# Redesigning a minibinder against D-aminoacyl-tRNA deacylase

A tryptophan on a β-strand was the landmark of this site on the target, D-aminoacyl-tRNA deacylase. It offered a broad ring to pack against and a backbone open to hydrogen bonding.

Target sequence: MRALVQRVSRARCTVNGEVTGAIGTGLVVLLGVSARDEAADADWMARKLSGLRIFPDSERLMNRDVLEAGGAALVVPQFTLFGDVARGRRPEFLEAARPERAEPLFERFCQALAATGVQVQRGVFRAHMEVELVNDGPVTIWVESPGREVAPPPAAARGDAAPRTSG

Starting minibinder, 83 residues: GKWIDEKIRSKDGSLKNDKKFKAIAFALLFLKVQNKDKDFDLEDKDLDVDIDIEEDSDDKFTLYAKIIYKGKEYALRATIEIN

In silico complex, binder last:
Amino acid sequence: MRALVQRVSRARCTVNGEVTGAIGTGLVVLLGVSARDEAADADWMARKLSGLRIFPDSERLMNRDVLEAGGAALVVPQFTLFGDVARGRRPEFLEAARPERAEPLFERFCQALAATGVQVQRGVFRAHMEVELVNDGPVTIWVESPGREVAPPPAAARGDAAPRTSG
Amino acid sequence: GKWIDEKIRSKDGSLKNDKKFKAIAFALLFLKVQNKDKDFDLEDKDLDVDIDIEEDSDDKFTLYAKIIYKGKEYALRATIEIN
Repeated sequence: MRALVQRVSRARCTVNGEVTGAIGTGLVVLLGVSARDEAADADWMARKLSGLRIFPDSERLMNRDVLEAGGAALVVPQFTLFGDVARGRRPEFLEAARPERAEPLFERFCQALAATGVQVQRGVFRAHMEVELVNDGPVTIWVESPGREVAPPPAAARGDAAPRTSG
Repeated sequence: GKWIDEKIRSKDGSLKNDKKFKAIAFALLFLKVQNKDKDFDLEDKDLDVDIDIEEDSDDKFTLYAKIIYKGKEYALRATIEIN
């Protein structure tokens, strides 16, 4: 699973002139689902993104996550994150999950992110989405879920929230 | 484009992580194009895409993307961090 995350002061998604999601301070999450992704990838990504320390504290150090900043997330489905873009030709998307497989995992990610306490707004799957945002920084972070080769966290790992490492 | 092949090279002159960074750059530019052109078609044969990537550090990259579609040009410059 691939996420392109932007720290924003505001964002909104519009479909056919109607706002489908709007946030102030928070994250815009462009979410790409691969043909090989499973529910564990969605759950991992949600924990990872909820714990990203990319918000300033009182000393202007990036020590806060989105929850500590009182922010929300706007989640936008973006299969083009799995694009094969070669030499001035139209891109191919063979590594991206087909819509019928991608949509349940997109919903799983949104549910898992909301379960951390983050307010989740979303785009519309298969729609022409107009996404307006103000990147606050700029801060743009690429995150990719580990493959099936990565062992799950140890059973003694309390706070299965996303890692506390800064960017 | 030829300018993409000149920016990031392995020991043998091949681009490293080219496919991933091209996908990121394209996705960012596609988001911008969707705001400006409701008729944009990813499968159109007249779609031309050129991407250039600069490595600023081990975890920071500057992406240059250009889309030419039915005589219109769209361009983006963005800095990303790998986490």

That tryptophan was target W142. The binder's helix ran past it, reaching target L4, the Q78–V85 stretch and H128–V131. The binder's last strand paired with target T140 and W142, while its second strand and the preceding loop met the target loop around G88–P91. All structures and outcomes here were computed rather than measured, with each shift in binding reflecting how a structure predictor rated the variant's interface.

Trial 1. K20→T, N35→W, K38→M and I82→A ranked far worse than the start, which remained the working design. Binder K20 had formed a salt bridge with target E144, binder N35 had hydrogen-bonded to the backbone of target V131, and binder I82 had rested on target W142. The variant could not be placed reliably, so the loss of these contacts was only a plausible explanation.

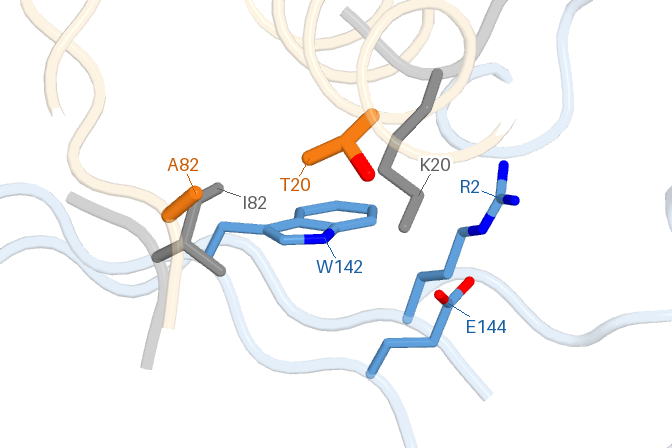
K20→T and I82→A on the earlier pose near target R2, W142 and E144, with old side chains gray, new ones orange and target residues blue. In every panel, a dashed line is a polar contact in that particular model; the text follows the consensus of the predictions, so the two can differ.

Trial 2. With A23→F, F30→N, D44→Y and D48→S, computed binding went down sharply. Binder A23 had sat against target L81 and G83, and binder F30 against target Q78 and T80. No dependable pose emerged, but a phenyl ring may have been too large for the space alanine occupied.

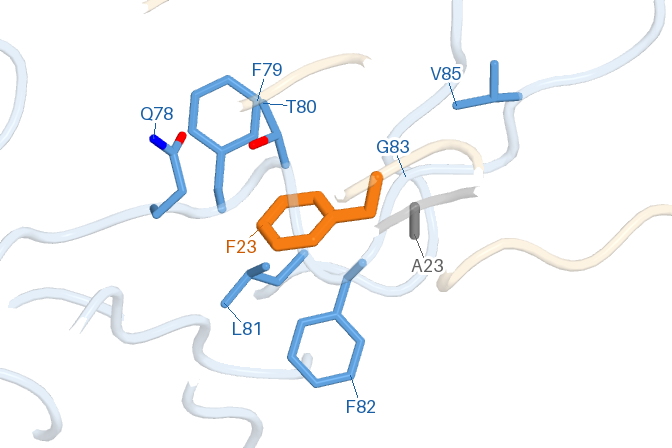
A23→F on the earlier pose, beside target T80, L81 and G83.

Trial 3. I80→E and E81→D were strongly disfavored by the calculation. Binder I80 had leaned on target T140, and binder E81 had paired its backbone with target T140 and W142. Neither replacement held a lasting contact, and binder I82 left target W142. Aspartate is a poor strand former and glutamate less suited than isoleucine, so the pair probably loosened this strand.

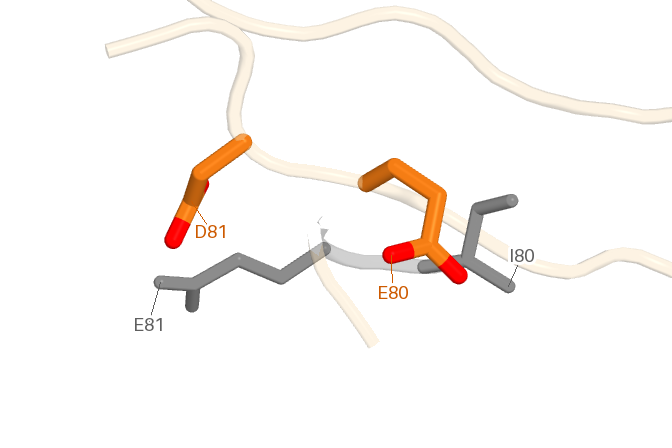
I80→E and E81→D, with the old binder laid onto the new pose.

Trial 4. The variant with A23→V, E43→Q, L47→F and V49→A was expected to be a much weaker binder. Binder L47 had lain against target R90 and P91, while binder V49 had touched target V85 and paired with target G88. Both positions disengaged, and binder V23 kept target L81 but lost G83. A looser hold on the target loop likely contributed.

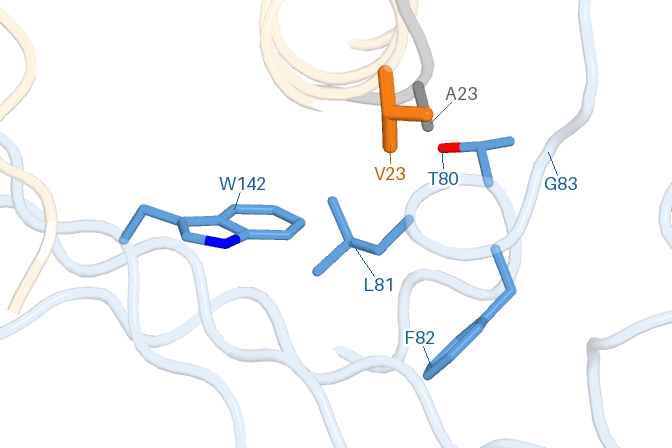
A23→V near target L81, G83 and W142.

Trial 5. L31→R and L42→P ranked better, and both entered the working design. Binder L31 had simply packed against target L30 and V131. Arginine kept the V131 contact and added hydrogen bonds to target Q78 and the M129 backbone, suggesting that this spot suited a long nonpolar stem with a polar tip. Binder P42 added target T80 to leucine's contacts with target F79 and F93. The pose also shifted: binder R9, in the first strand, now paired with target T140 and W142, while the last strand let go of T140. Neither change could be credited alone.

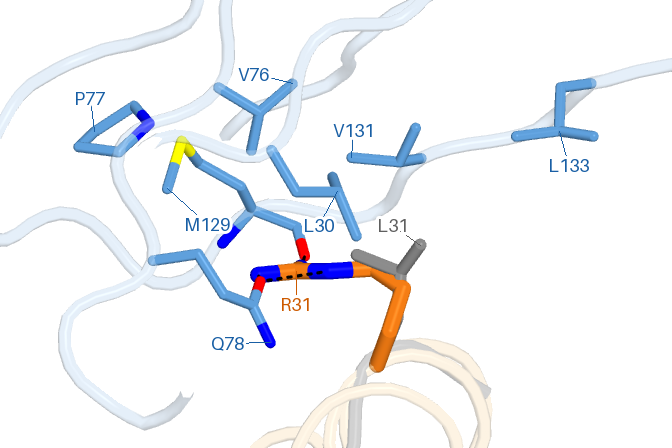
L31→R among target L30, Q78, M129 and V131.

Trial 6. E6→S, F30→H, R31→L and V49→Q were predicted to destabilize the complex greatly. Restoring leucine at binder position 31 removed the hydrogen bonds to target Q78 and M129, and binder Q49 lost valine's backbone pairing with target R89. A new hydrogen bond from binder H30 to target T80 apparently could not compensate.

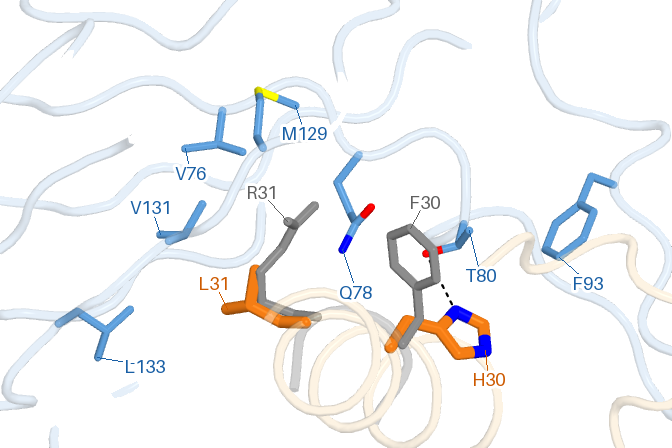
R31→L and F30→H near target Q78, T80, M129 and V131.

Trial 7. R9→L, S10→A, L15→I and F26→R sent computed binding far down. Binder F26 had nestled among target T80, V85, P91 and F93. Arginine gave up T80 and V85 and reached for the target G83 backbone, bringing a probably costly charge into a largely nonpolar patch. Binder positions 9 and 10 also lost their hold on target W142.

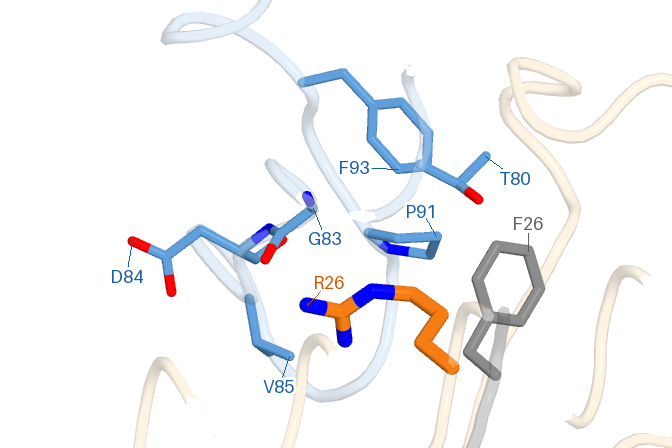
F26→R with target G83, V85, P91 and F93.

Trial 8. I8→Y, I24→S, Q34→V and N35→I ranked far worse. Binder I24 had packed against target L4 and W142, binder Q34 against target H128, and binder N35 had hydrogen-bonded to target V131. Serine offers little nonpolar surface and isoleucine's side chain cannot hydrogen-bond, but without a trustworthy pose these reasons stayed tentative.

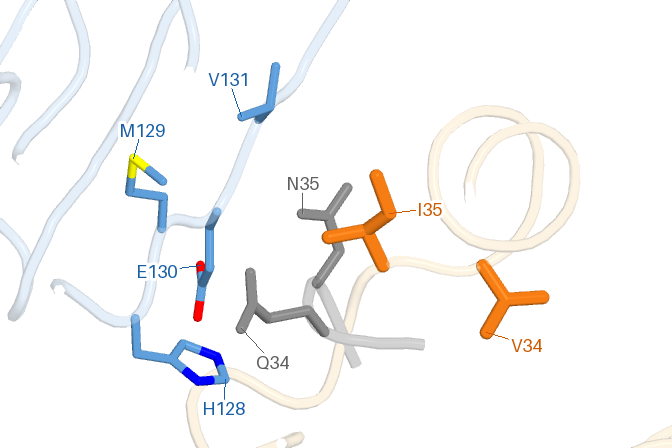
Q34→V and N35→I on the earlier pose, alongside target H128–V131.

Trial 9. I8→V, R9→I, K11→D and A27→T were favored by the calculation, and all were carried into the working design. Binder A27 had packed against target T80 and L81. Threonine touched target L4, Q78 and L81 and hydrogen-bonded to both the backbone and side chain of target T80, so its methyl and hydroxyl seemed well matched to this mixed surface. Binder I9 kept the strand pairing and added packing against target I141, which may also have helped.

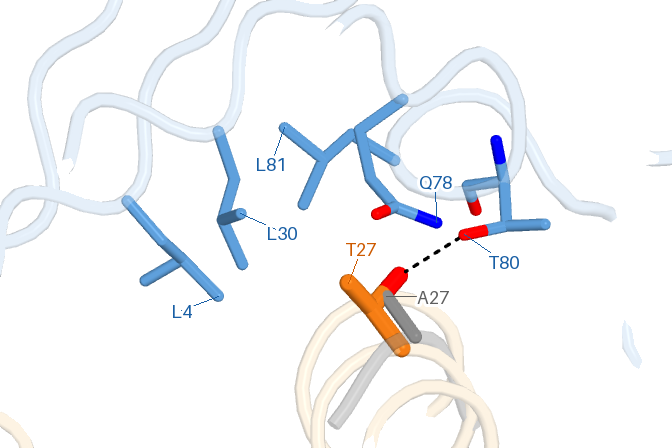
A27→T among target L4, Q78, T80 and L81.

Trial 10. After K19→Y, Q34→V, D41→I and D52→G, computed binding dropped steeply. Binder K19 had formed salt bridges with target D84 and E95, and binder D52 with target R87. Neutral replacements could not supply those charges, although the variant's placement was too uncertain to show what mattered.

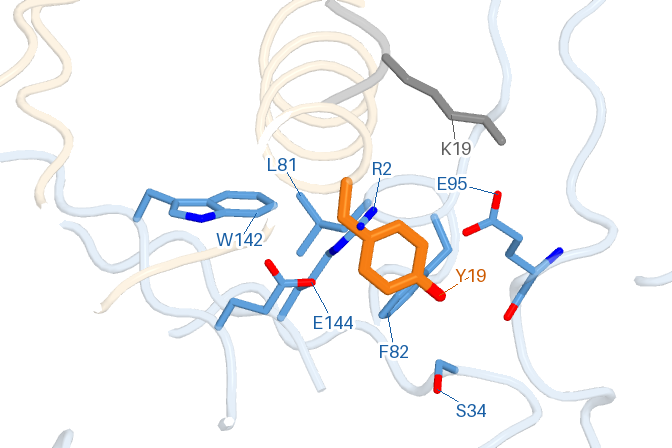
K19→Y on the earlier pose, with target L81, F82, E95 and W142.

Trial 11. V8→I, A23→I, F26→D and K45→G were expected to make a weaker binder. Aspartate at binder position 26 only grazed target V85, abandoning the patch that phenylalanine had covered, and binder K19 lost its salt bridge to target D84. Binder I23 gained contacts with target G83 and W142, but the losses apparently outweighed such gains.

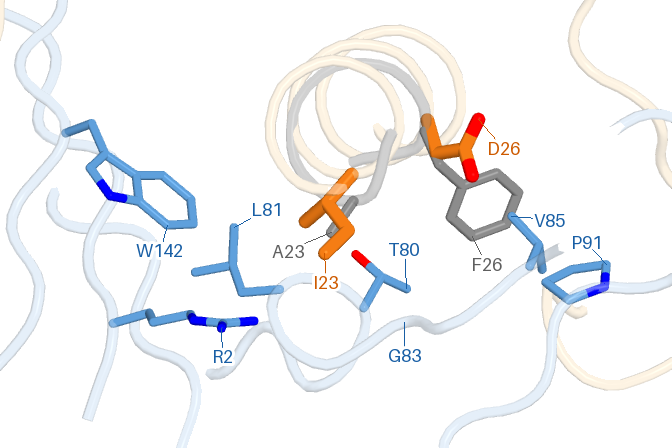
A23→I and F26→D near target L81, V85, P91 and W142.

Trial 12. S10→V, E43→F, D48→E and I68→T ranked about the same, so the working design was kept. Binder F43 lay against target F79 and F93, as glutamate already had, and added a backbone hydrogen bond to target R90. Binder V10 still touched target W142 but lost serine's hydrogen bond. These effects were presumably small or offsetting.

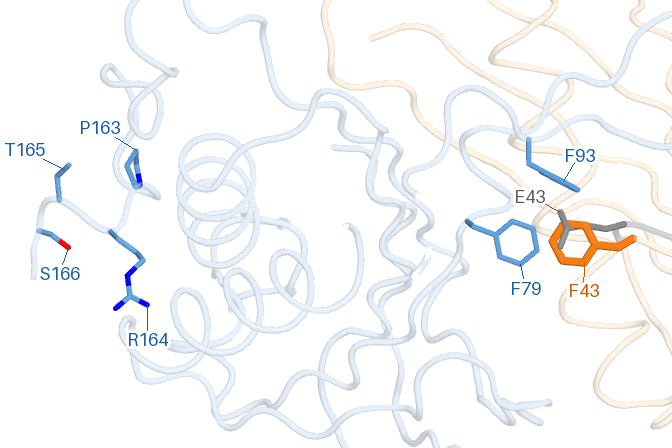
E43→F beside target F79 and F93.

Trial 13. K7→A, E43→M, D48→N and D52→Q left computed binding essentially unchanged and were not adopted. Binder M43 kept contact with target F93, while binder Q52 lost the salt bridge to target R87. That bridge seemed dispensable, as charge pairs exposed to water often are.

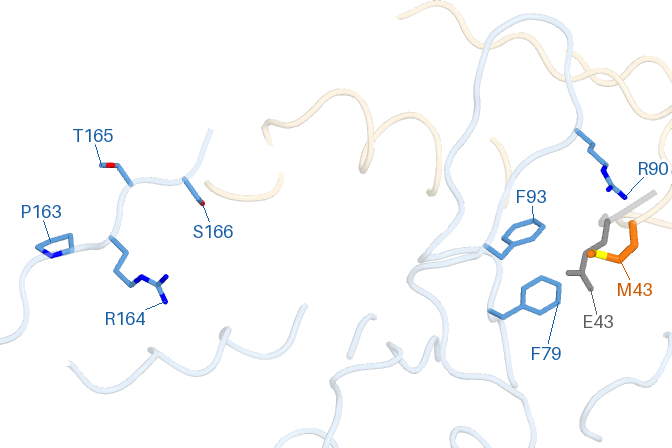
E43→M near target F79, R90 and F93.

Trial 14. D12→S, K22→A, F26→W and K38→A were disfavored by the calculation. Binder W26 retained target T80, P91 and F93 but lost V85, which binder A22 now only brushed. Binder T27 also left target L4. Removing binder D12 from beside the like-charged target E144 evidently did not offset the poorer packing.

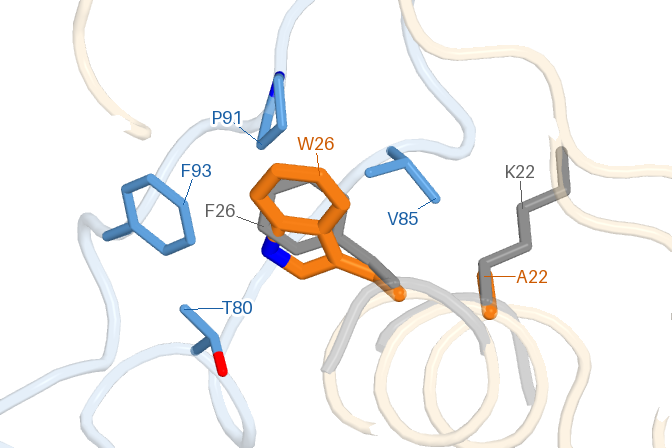
F26→W and K22→A with target T80, V85, P91 and F93.

Trial 15. E6→D, V8→E, I24→L and P42→A were predicted to destabilize the complex. Binder L24 preserved the contacts with target L4 and W142, but binder A42 lost proline's packing against target F79. Backbone pairing with target T140 and W142 slipped from binder I9 to S10, a shift of register that may have been less favorable.

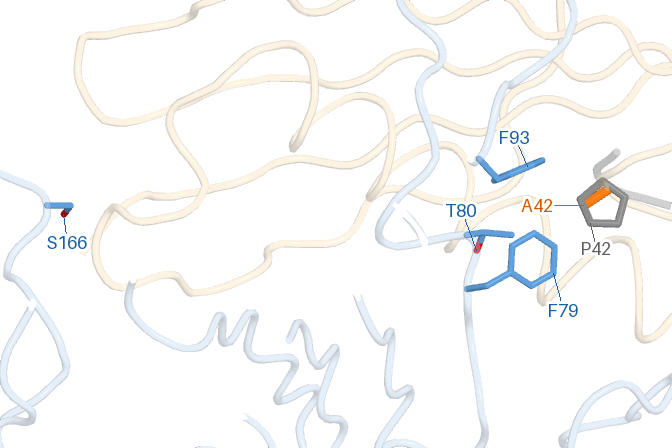
P42→A near target F79, T80 and F93.

Trial 16. D12→N and R31→Y ranked worse. Binder Y31 packed against target L30, Q78 and V131 and still hydrogen-bonded to Q78, but lacked arginine's bond to the target M129 backbone. Binder S10 also lost target W142, so the cost could have arisen in either place.

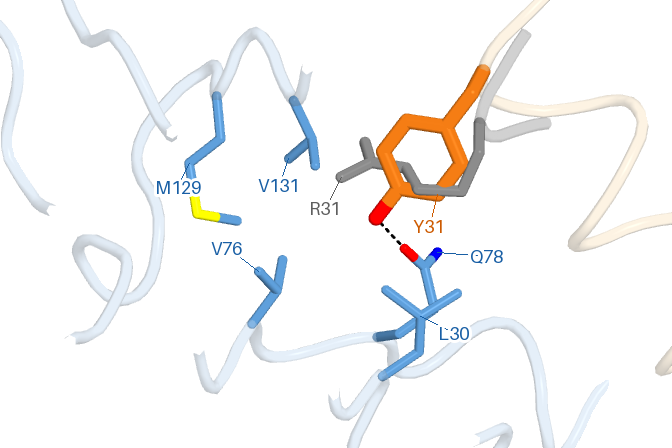
R31→Y among target L30, Q78, M129 and V131.

Trial 17. With K19→D and R31→G, computed binding went down. Binder D19 put a negative charge beside target D84, where lysine had made a salt bridge, and binder G31 had no side chain to reach target L30, Q78 or M129. Either loss was a plausible cause, as was glycine's tendency to loosen helices.

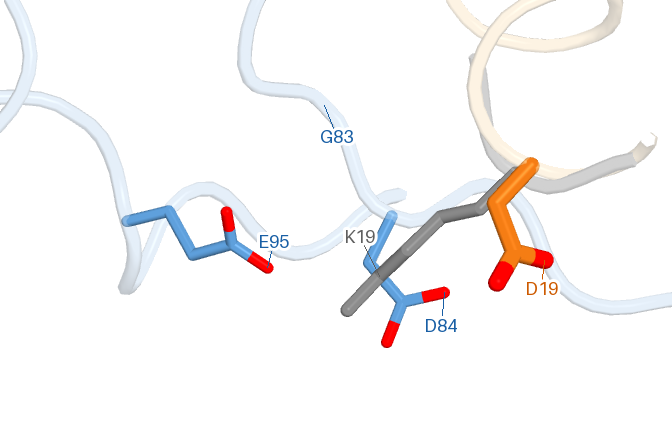
K19→D near target G83, D84 and E95.

Trial 18. A23→L and F26→M gave a variant expected to be a far weaker binder. Binder M26 touched the same target residues as phenylalanine had, whereas binder L23 left target L81 for G83 and W142. Binder I9 and S10 lost their hydrogen bonds to that tryptophan. Leucine's bulk may have displaced the first strand, though a cost from losing the aromatic ring could not be excluded.

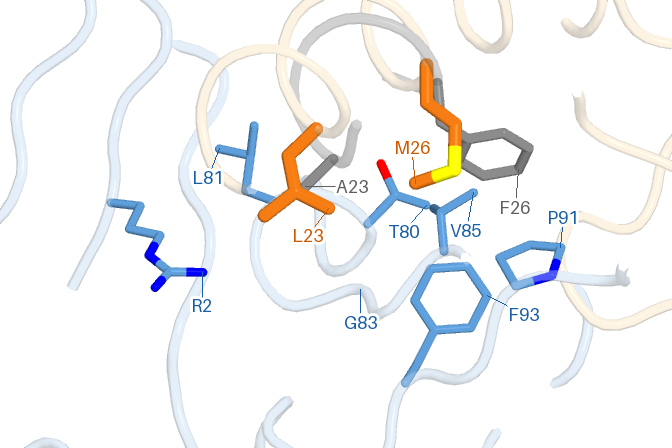
A23→L and F26→M with target L81, G83, V85, P91 and F93.

The best design overall came from trial 9. It carried I8→V, R9→I, K11→D, A27→T, L31→R and L42→P, ranked far better than the start, and had a confidently predicted interface.

Final sequence: GKWIDEKVISDDGSLKNDKKFKAIAFTLLFRKVQNKDKDFDPEDKDLDVDIDIEEDSDDKFTLYAKIIYKGKEYALRATIEIN

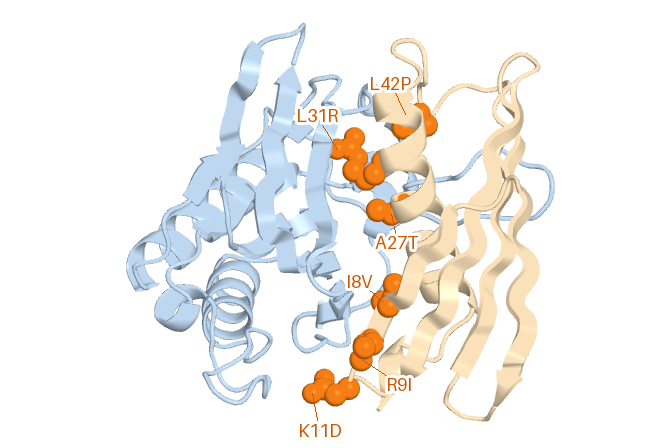
The final complex, with the target pale blue, the binder pale orange and side chains that differ from the start as orange spheres.

The predictions favored a binder helix that matched this target's mix of nonpolar and polar surface. On the binder, that meant phenylalanine at 26 for the target V85, P91 and F93 patch, a nonpolar residue at 24 for target L4 and W142, and a small alanine at 23. Its polar anchors were threonine at 27 for target T80, arginine at 31 for target Q78 and M129, and lysine at 19 for target D84 and E95. Around the helix, the favored design paired binder I9 with the target W142 strand, held the target G88–P91 loop through binder L47 and V49, and set binder P42 against target F79.

Because changes always came in groups, each preference remained an inference. Binder positions 43, 48 and 52 appeared tolerant. The predictions argued against enlarging binder position 23, replacing its F26 or R31, reversing the charge at 19, or disturbing backbone pairing with the target without supplying a substitute.